Q: What surface of the target does this binder cover? The target is a bacterial SRPBCC domain-containing protein, and the design is a 93-residue minibinder.

Target sequence: MLAKISIATLVKKNLLDTWSAYTNPKDIIIWNAASIDWHTTEVTIDFQVGGKFNFRMEAKDGSFGFDFCGTYTQIIPQQLIAYTIDDSRNVIVHFETAEENNTQITIDFEAENQNPLEQQQQGWQAILDNFKKHVENKA

Starting binder: SETAAERERRRALQRAAQRPAARMHFGLFEPKSEEQERLLAELRRLGRREKTADLAELAELVLEGDRVHGEFMEGFPGAPPFEPLSLEEVIRQ

A: It covers a hydrophobic patch that includes the target's Trp38, Met57, Phe64, Phe66, Trp124 and Ile127, bordered by polar residues such as Arg56, Ser63, Gln114 and Gln119. The binder's first helix supplies much of the contact. All structures and changes in binding described here are computed, with none measured. Each design is compared with its parent, the best design up to that point.

Q: What does Lys32Arg do, in the loop after the binder's first helix?

A: It is predicted to strengthen binding, and this design becomes the parent. Lys32 has no lasting contact, and arginine only grazes the target's Gln119. The binder also shifts: its Ala21 settles against the target's Phe64 and Phe66, and its Ala22 against Phe66. Binder Arg11 moves away from the like-charged target Arg56, while binder Arg15 loses a salt bridge to Asp67. The gain may owe more to this reseating than to the arginine's own contact.

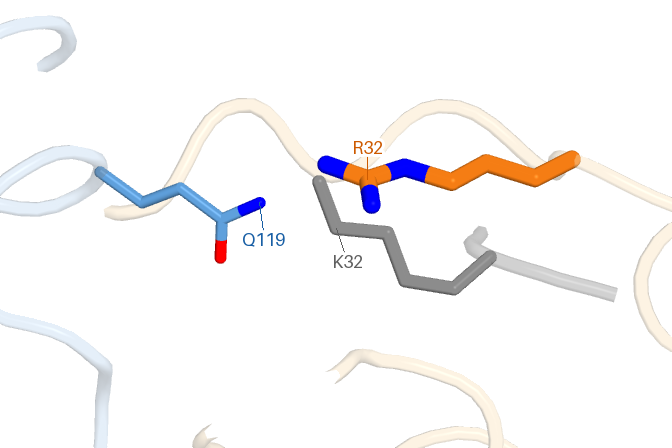
Lys32Arg beside Gln119, with the old side chain gray, the new one orange and the target blue. The close-ups each come from a single predicted structure, whose polar contacts are dashed; the discussion ignores those that don't recur across predictions.

Q: What about Leu28Ala/Leu40Val/Pro81Asp?

A: That design ranks far lower, and no reliable complex is predicted. In the parent, loop residue Leu28 rests on the target's Gln122 and Gly123, Leu40 in the second helix meets the target's Phe64, and Pro81 makes no persistent contact. Shortening both leucines plausibly removes hydrophobic support, but the effects of the edits cannot be separated.

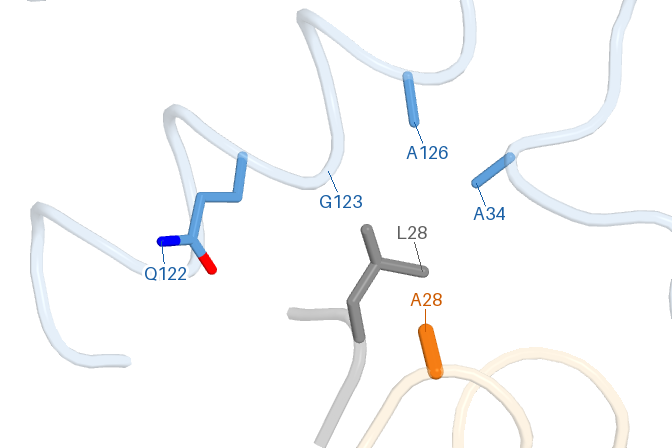
Leu28Ala overlaid on the parent's pose, near target Ala34, Gln122, Gly123 and Ala126.

Q: And Leu28Gly/Phe76Tyr/Ala79Arg?

A: It is a much poorer predicted binder, also without a dependable pose. Glycine removes the side chain that lies against the target's Gln122 and Gly123. The parent's Phe76 and Ala79, both in a loop, only brush the target's Gln119 and Pro116, respectively. Losing Leu28 is a suspect shared with the previous design, though neither isolates it.

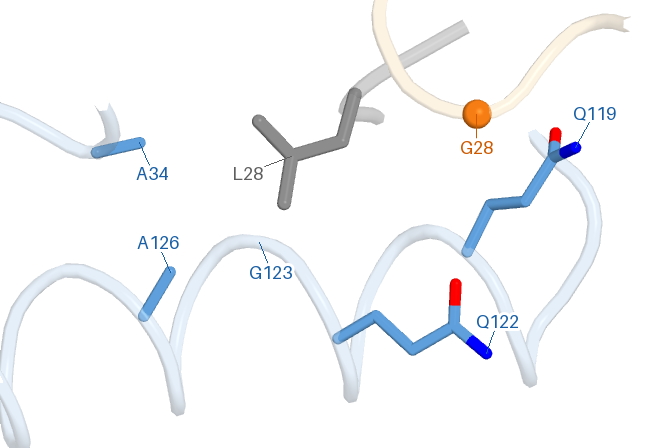
Leu28Gly overlaid on the parent's pose, near target Ala34, Gln119, Gln122 and Gly123.

Q: How does Ser33Thr/Ala56Asp/Asp66Tyr fare?

A: Predicted affinity is much higher, and all three edits are carried forward. Position 33 lies in a loop, and 56 and 66 in the third helix. None holds a steady contact with the target before or after, so the contacts do not explain the gain, and no single edit can take the credit.

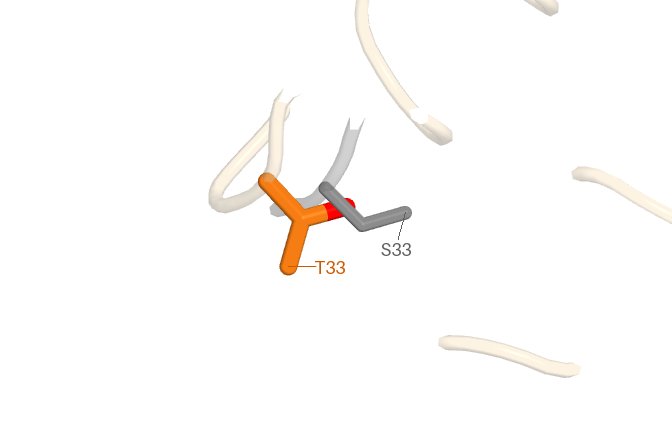
Ser33Thr, with no target residue near enough to be drawn.

Q: What happens with Thr52Gly, in the second helix?

A: The edit is predicted to be neutral, and the parent stays. Neither residue engages the target. Elsewhere, binder Leu43 loses touch with the target's Phe64, and binder Lys51 with Gly62, which suggests that these particular contacts contribute little.

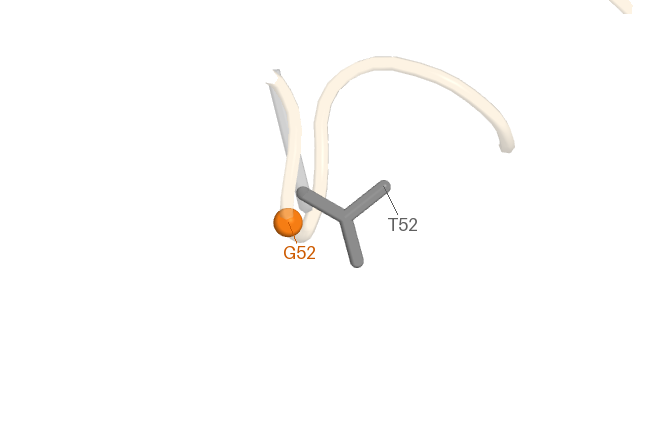
Thr52Gly, with no target residue close enough to show.

Q: What does Phe76Tyr do by itself?

A: It ranks higher and joins the parent. Where phenylalanine has no stable contact in the preceding design, tyrosine lies against the target's Gln119. A ring with a polar tip may suit that amide better. Binder Gln18 also trades a hydrogen bond to the backbone of target Asp67 for one to Arg56 and meets Gly65, while binder Arg48 gains a backbone-to-backbone hydrogen bond with Ser63. Binder Ala21 and Lys51 lose contact with Phe66 and Gly62. An edit from a poorly ranked combination can thus be useful in another setting.

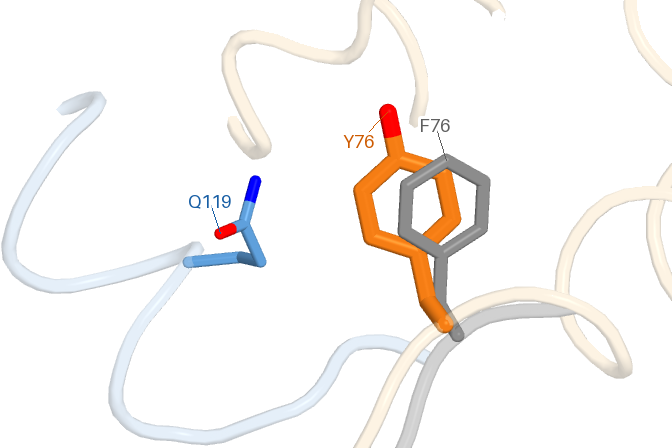
Phe76Tyr next to the target's Gln119.

Q: And Ala79Phe, in the same loop?

A: This is predicted to weaken binding. Alanine just reaches the target's Pro116, whereas phenylalanine spreads over Gln114, Asn115 and Pro116. However, binder Gln18 switches from Arg56 back to the Asp67 backbone, and binder Arg48 loses its backbone bond to Ser63. Added bulk at one edge may disturb the fit at another.

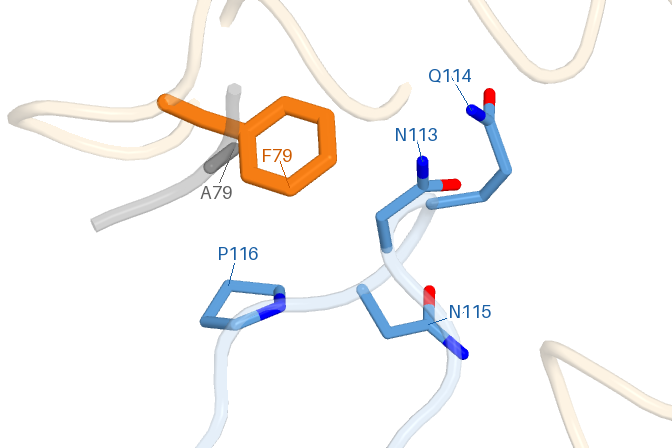
Ala79Phe with target Asn113, Gln114, Asn115 and Pro116.

Q: What is the effect of Arg23Glu, in the first helix?

A: Predicted affinity is lower. Both residues lie along the target's Gln114 and Asn115 and make a backbone hydrogen bond to Asn115, but glutamate brings a negative charge close to the target's Glu112. Repulsion is a likely contributor. Binder Gln18 also loses its bond to Arg56, and a new hydrogen bond from binder Gln93 to Gln114 does not appear to compensate.

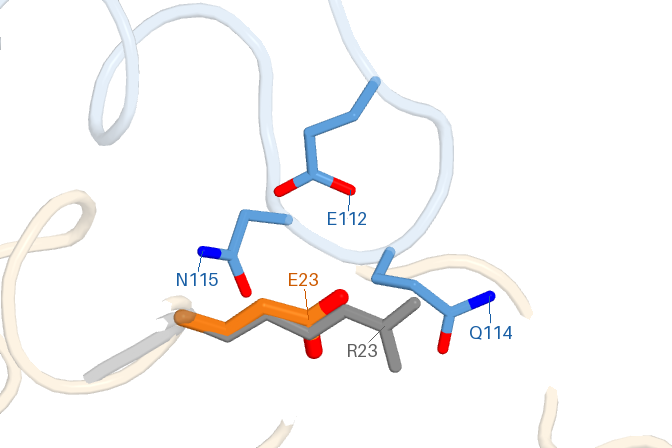
Arg23Glu with target Glu112, Gln114 and Asn115.

Q: How does Gln18Tyr compare, in that same helix?

A: It ranks lower. Glutamine hydrogen-bonds to the target's Arg56 and sits against Gly65 and Phe66. Tyrosine keeps all that and adds a hydrogen bond to Asp67, so the local contacts do not explain the result. The cost may lie elsewhere: binder His25 leaves the target's Ala33, binder Arg44 leaves Phe64, and the backbone bond from binder Arg48 to Ser63 disappears.

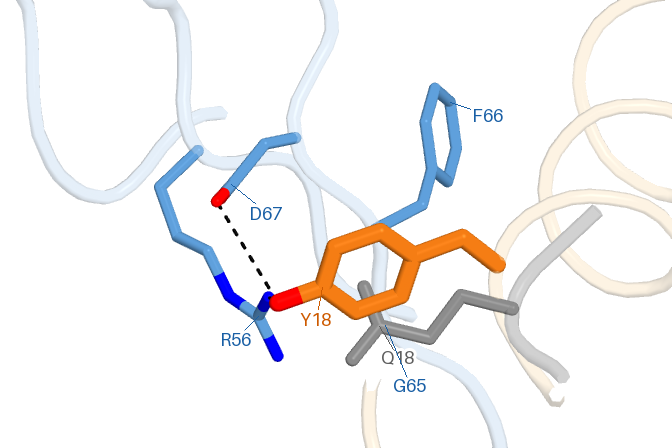
Gln18Tyr with target Arg56, Gly65, Phe66 and Asp67.

Q: What about Gly27Leu, at the end of the first helix?

A: It is predicted to be strongly deleterious. Gly27 makes a backbone hydrogen bond to the target's Gln119, while leucine finds no lasting contact. The binder shifts, and its Gln18 and Ala21 both part from the target's Gly65. Glycine probably allows a close approach, or a backbone turn, that a side chain prevents.

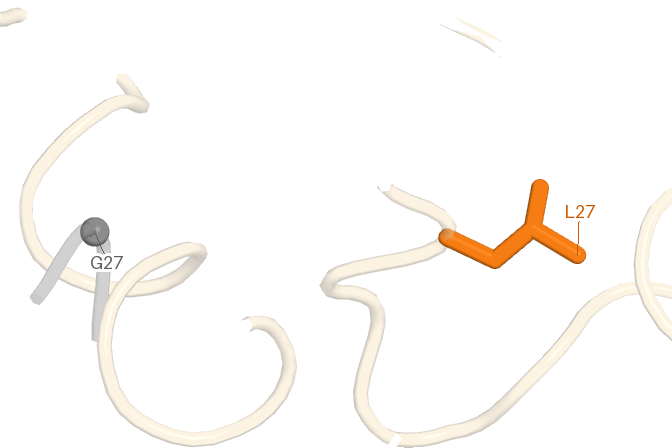
Gly27Leu with the old binder overlaid on the new pose and no target residue close enough to draw.

Q: And Tyr66Met, in the binder's third helix?

A: Predicted affinity is far lower. Tyrosine only skims the target's Gln114, and methionine has no steady contact. The hydrogen bonds from binder Gln18 to Arg56 and from binder Arg48 to Ser63 go too. So faint a direct contact hardly accounts for so large a drop, and the ring may instead help hold the binder's shape. Tyr66 seems to matter, though this does not show that it alone caused the earlier gain.

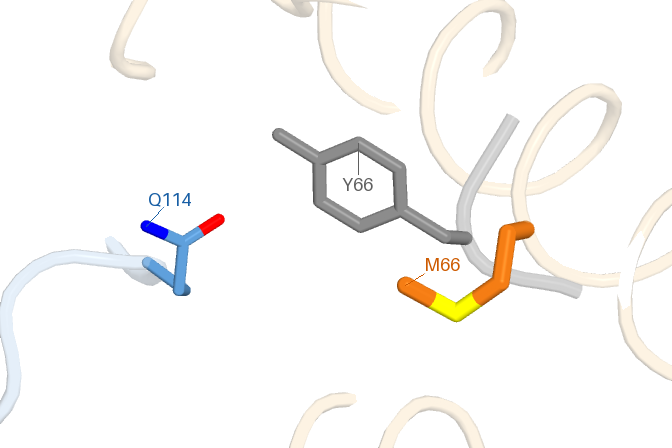
Tyr66Met near the target's Gln114.

Q: What does His25Trp do, in the first helix?

A: It makes a much poorer predicted binder. In the parent, His25 nestles among the target's Ala33, Ala34, Trp38, Met57, Phe66 and Ile127 and hydrogen-bonds to the Ala34 backbone. Tryptophan keeps most of these neighbours and reaches Asn32, but loses Ala34 and the bond. Binder Met24 also comes off Phe64. This pocket seems to favor a smaller ring with a polar group placed to meet the backbone.

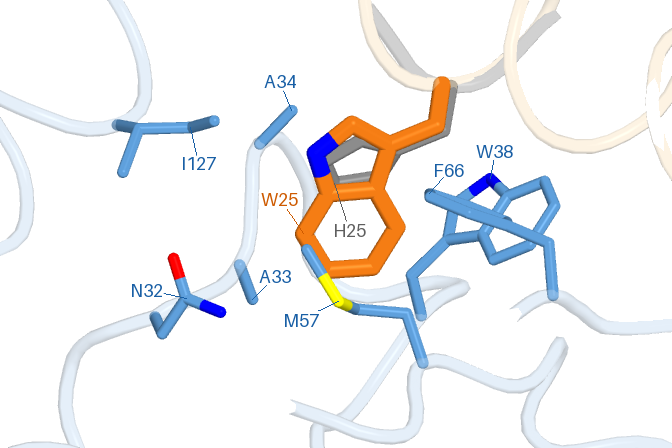
His25Trp among target Asn32, Ala33, Ala34, Trp38, Met57, Phe66 and Ile127.

Q: How does Met73Gln turn out, in the third helix?

A: It ranks far lower, and the binder cannot be placed with confidence. Methionine leans on the target's Pro116, a good match between a flexible nonpolar chain and the proline ring. Glutamine is similar in length but polar, so hydrophobic character is probably what counts here.

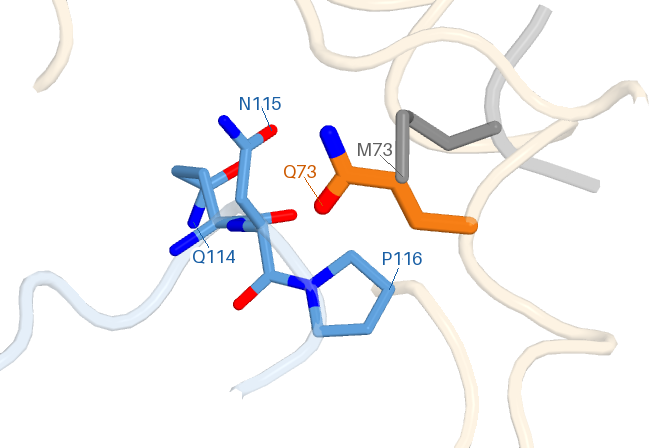
Met73Gln overlaid on the parent's pose, with target Gln114, Asn115 and Pro116.

Q: What comes of Ala22Arg/Arg23Tyr/Arg48Lys?

A: Together they are predicted to weaken binding. Arg22 keeps alanine's contact with the target's Phe66 and forms a salt bridge with Asp87, but also approaches the target's positive Arg89. Tyr23 covers Glu112 as well as Gln114 and Asn115, yet lacks the backbone bond to Asn115. In the second helix, Lys48 still touches Ser63 but without the backbone bond. The lost bonds and the repulsion may outweigh the salt bridge, though no edit is isolated.

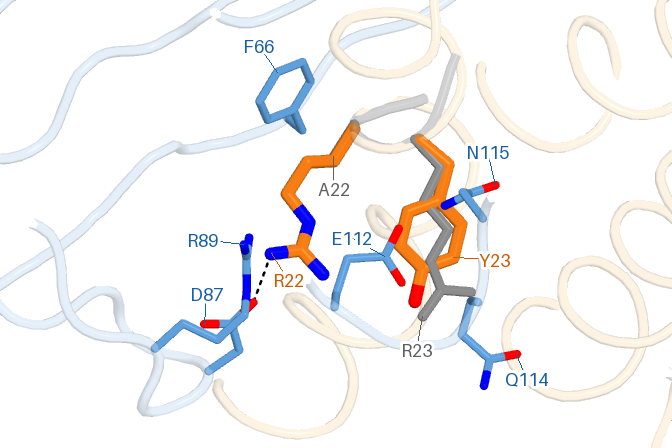
Arg23Tyr and Ala22Arg with target Phe66, Asp87, Arg89, Glu112, Gln114 and Asn115.

Q: And Gln18His?

A: That design is a poorer predicted binder. Histidine stays against the target's Phe66 but gives up Gly65 and the hydrogen bond to Arg56, and binder Met24 loses Phe64. Since tyrosine keeps the Arg56 bond and also ranks lower, that bond cannot be the whole story. A slim, flexible side chain may fit this strand surface better than either ring.

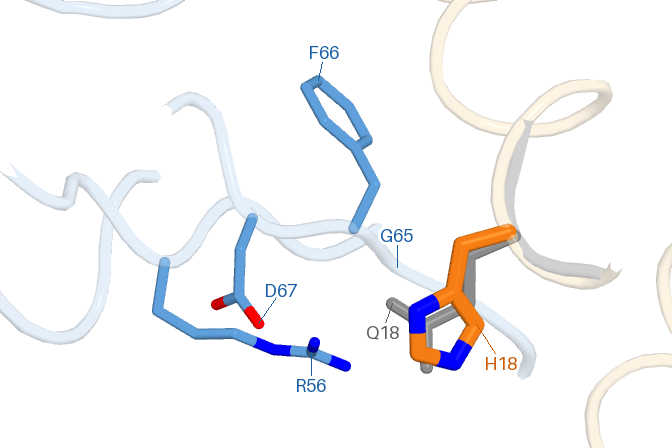
Gln18His with target Arg56, Gly65, Phe66 and Asp67.

Q: What about Gly47Ala, in the second helix?

A: It is predicted to be highly deleterious, leaving no trustworthy pose. Gly47 lightly touches the target's Ser63 and Phe64. The helix may pass so near this loop that even a methyl group is too much, although without a reliable structure that remains an inference.

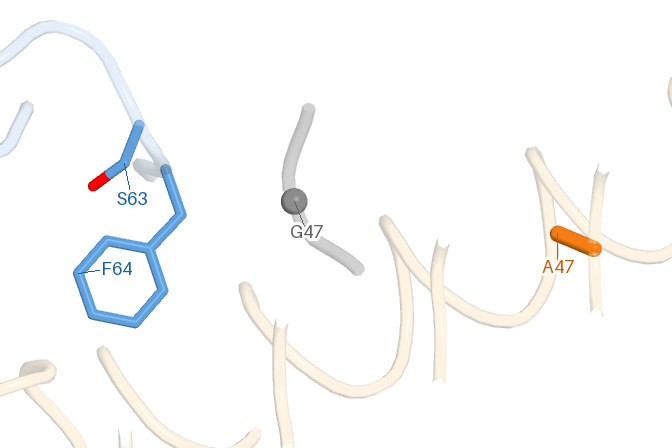
Gly47Ala overlaid on the parent's pose, beside target Ser63 and Phe64.

Q: How does Gly27Arg fare?

A: It ranks far below the parent, and its placement is uncertain. Glycine's backbone bond to the target's Gln119 therefore has no dependable counterpart. With charged arginine and nonpolar leucine both so costly, the likely constraint is space or backbone shape, whatever the polarity.

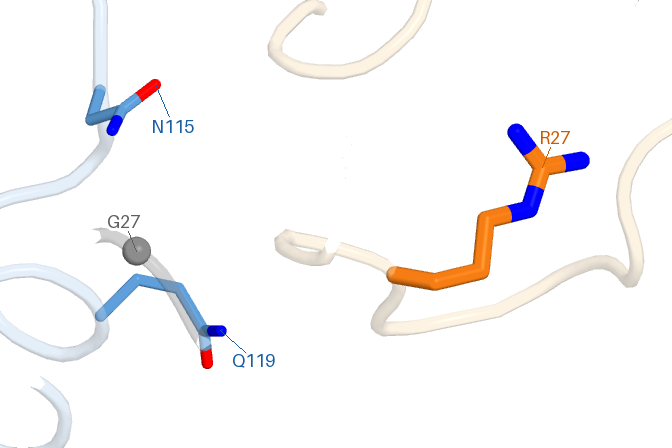
Gly27Arg overlaid on the parent's pose, near target Asn115 and Gln119.

Q: What does Gly78Ala do, in the loop after the third helix?

A: Predicted affinity is lower. Alanine makes fuller contact with the target's Pro116, which glycine only grazes, but binder Met24 loses the target's Phe64. The methyl group may restrict the loop or nudge the binder enough to cancel any local benefit.

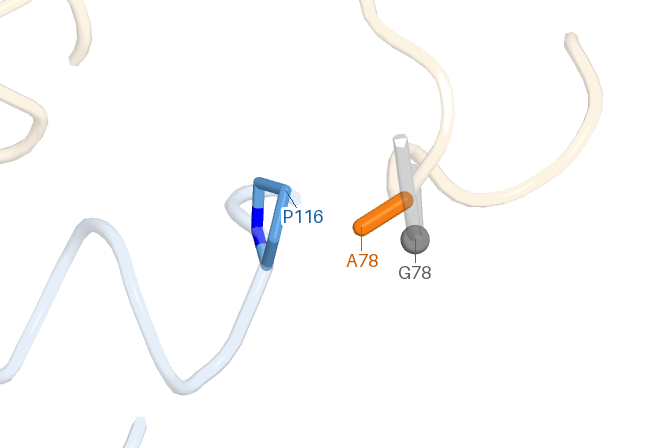
Gly78Ala beside the target's Pro116.

Q: And Arg23Phe/His25Tyr/Leu28Gln?

A: The combination ranks lower. Phe23 retains arginine's contacts and backbone bond and adds the target's Glu112. Tyr25 keeps histidine's pocket neighbours and the hydrogen bond to Ala34. Gln28 still meets Ala34 but lets go of Gln122 and Gly123, while binder Met24 and Tyr76 lose Phe64 and Gln119. The contacts point toward the loss of leucine, but the other edits may share the cost.

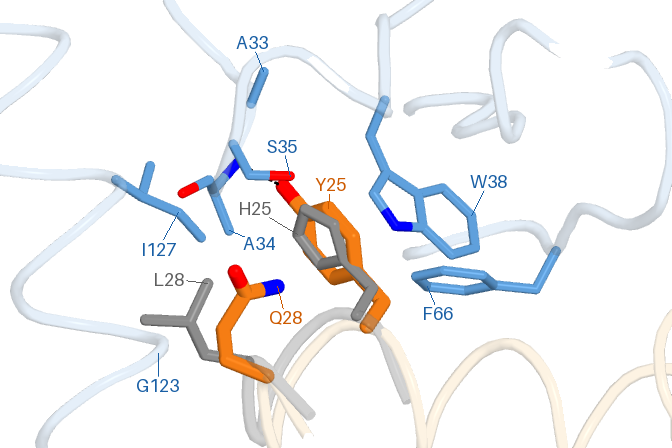
His25Tyr and Leu28Gln with target Ala33, Ala34, Ser35, Trp38, Phe66, Gly123 and Ile127.

Q: Which design ranks highest overall?

A: The one carrying Lys32Arg/Ser33Thr/Ala56Asp/Asp66Tyr/Phe76Tyr. It is a far better predicted binder than the starting design, and its interface is modelled with confidence.

Its sequence: SETAAERERRRALQRAAQRPAARMHFGLFEPRTEEQERLLAELRRLGRREKTADLDELAELVLEGYRVHGEFMEGYPGAPPFEPLSLEEVIRQ

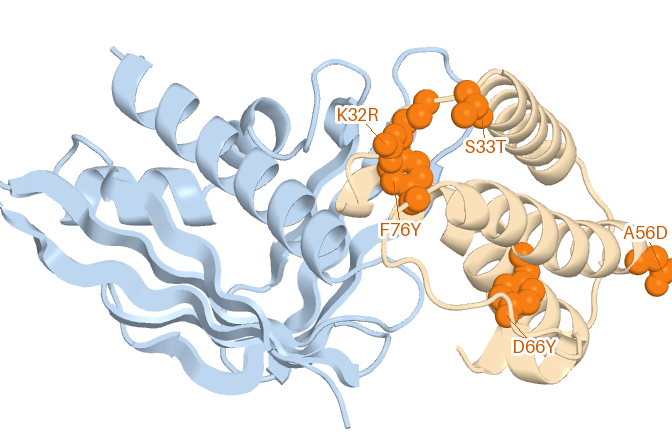
The whole final complex, with the target pale blue, the binder pale orange and side chains that differ from the start as orange spheres.

Q: What does this target want from a binder?

A: The predictions favor a helix that sets rings into the hydrophobic patch: binder His25 beside Trp38 and Met57, hydrogen-bonded to the Ala34 backbone, and binder Phe26 against Phe66, Phe68, Trp124 and Ile127. The binder's nonpolar Ala21, Ala22 and Met24 cover the target's Phe64 and Phe66. At the polar rim, a flexible Gln18 reaches the target's Arg56, and Arg23 lies along its Gln114 and Asn115.

Around that core, they favor hydrophobic Met73 on the target's Pro116, tyrosines at binder positions 66 and 76, arginine at 32, and probably leucine at 28, which is only changed in combinations. The second helix holds the target's loop from Asp61 to Phe64 through Arg44, Arg48 and Lys51.

They also favor keeping the binder's glycines at 27, 47 and 78, and avoiding tryptophan at 25, rings at 18, phenylalanine at 79 and a negative charge near the target's Glu112. Extra local contact often comes with lower predicted affinity when contacts elsewhere are lost, so each edit is best judged across the whole interface.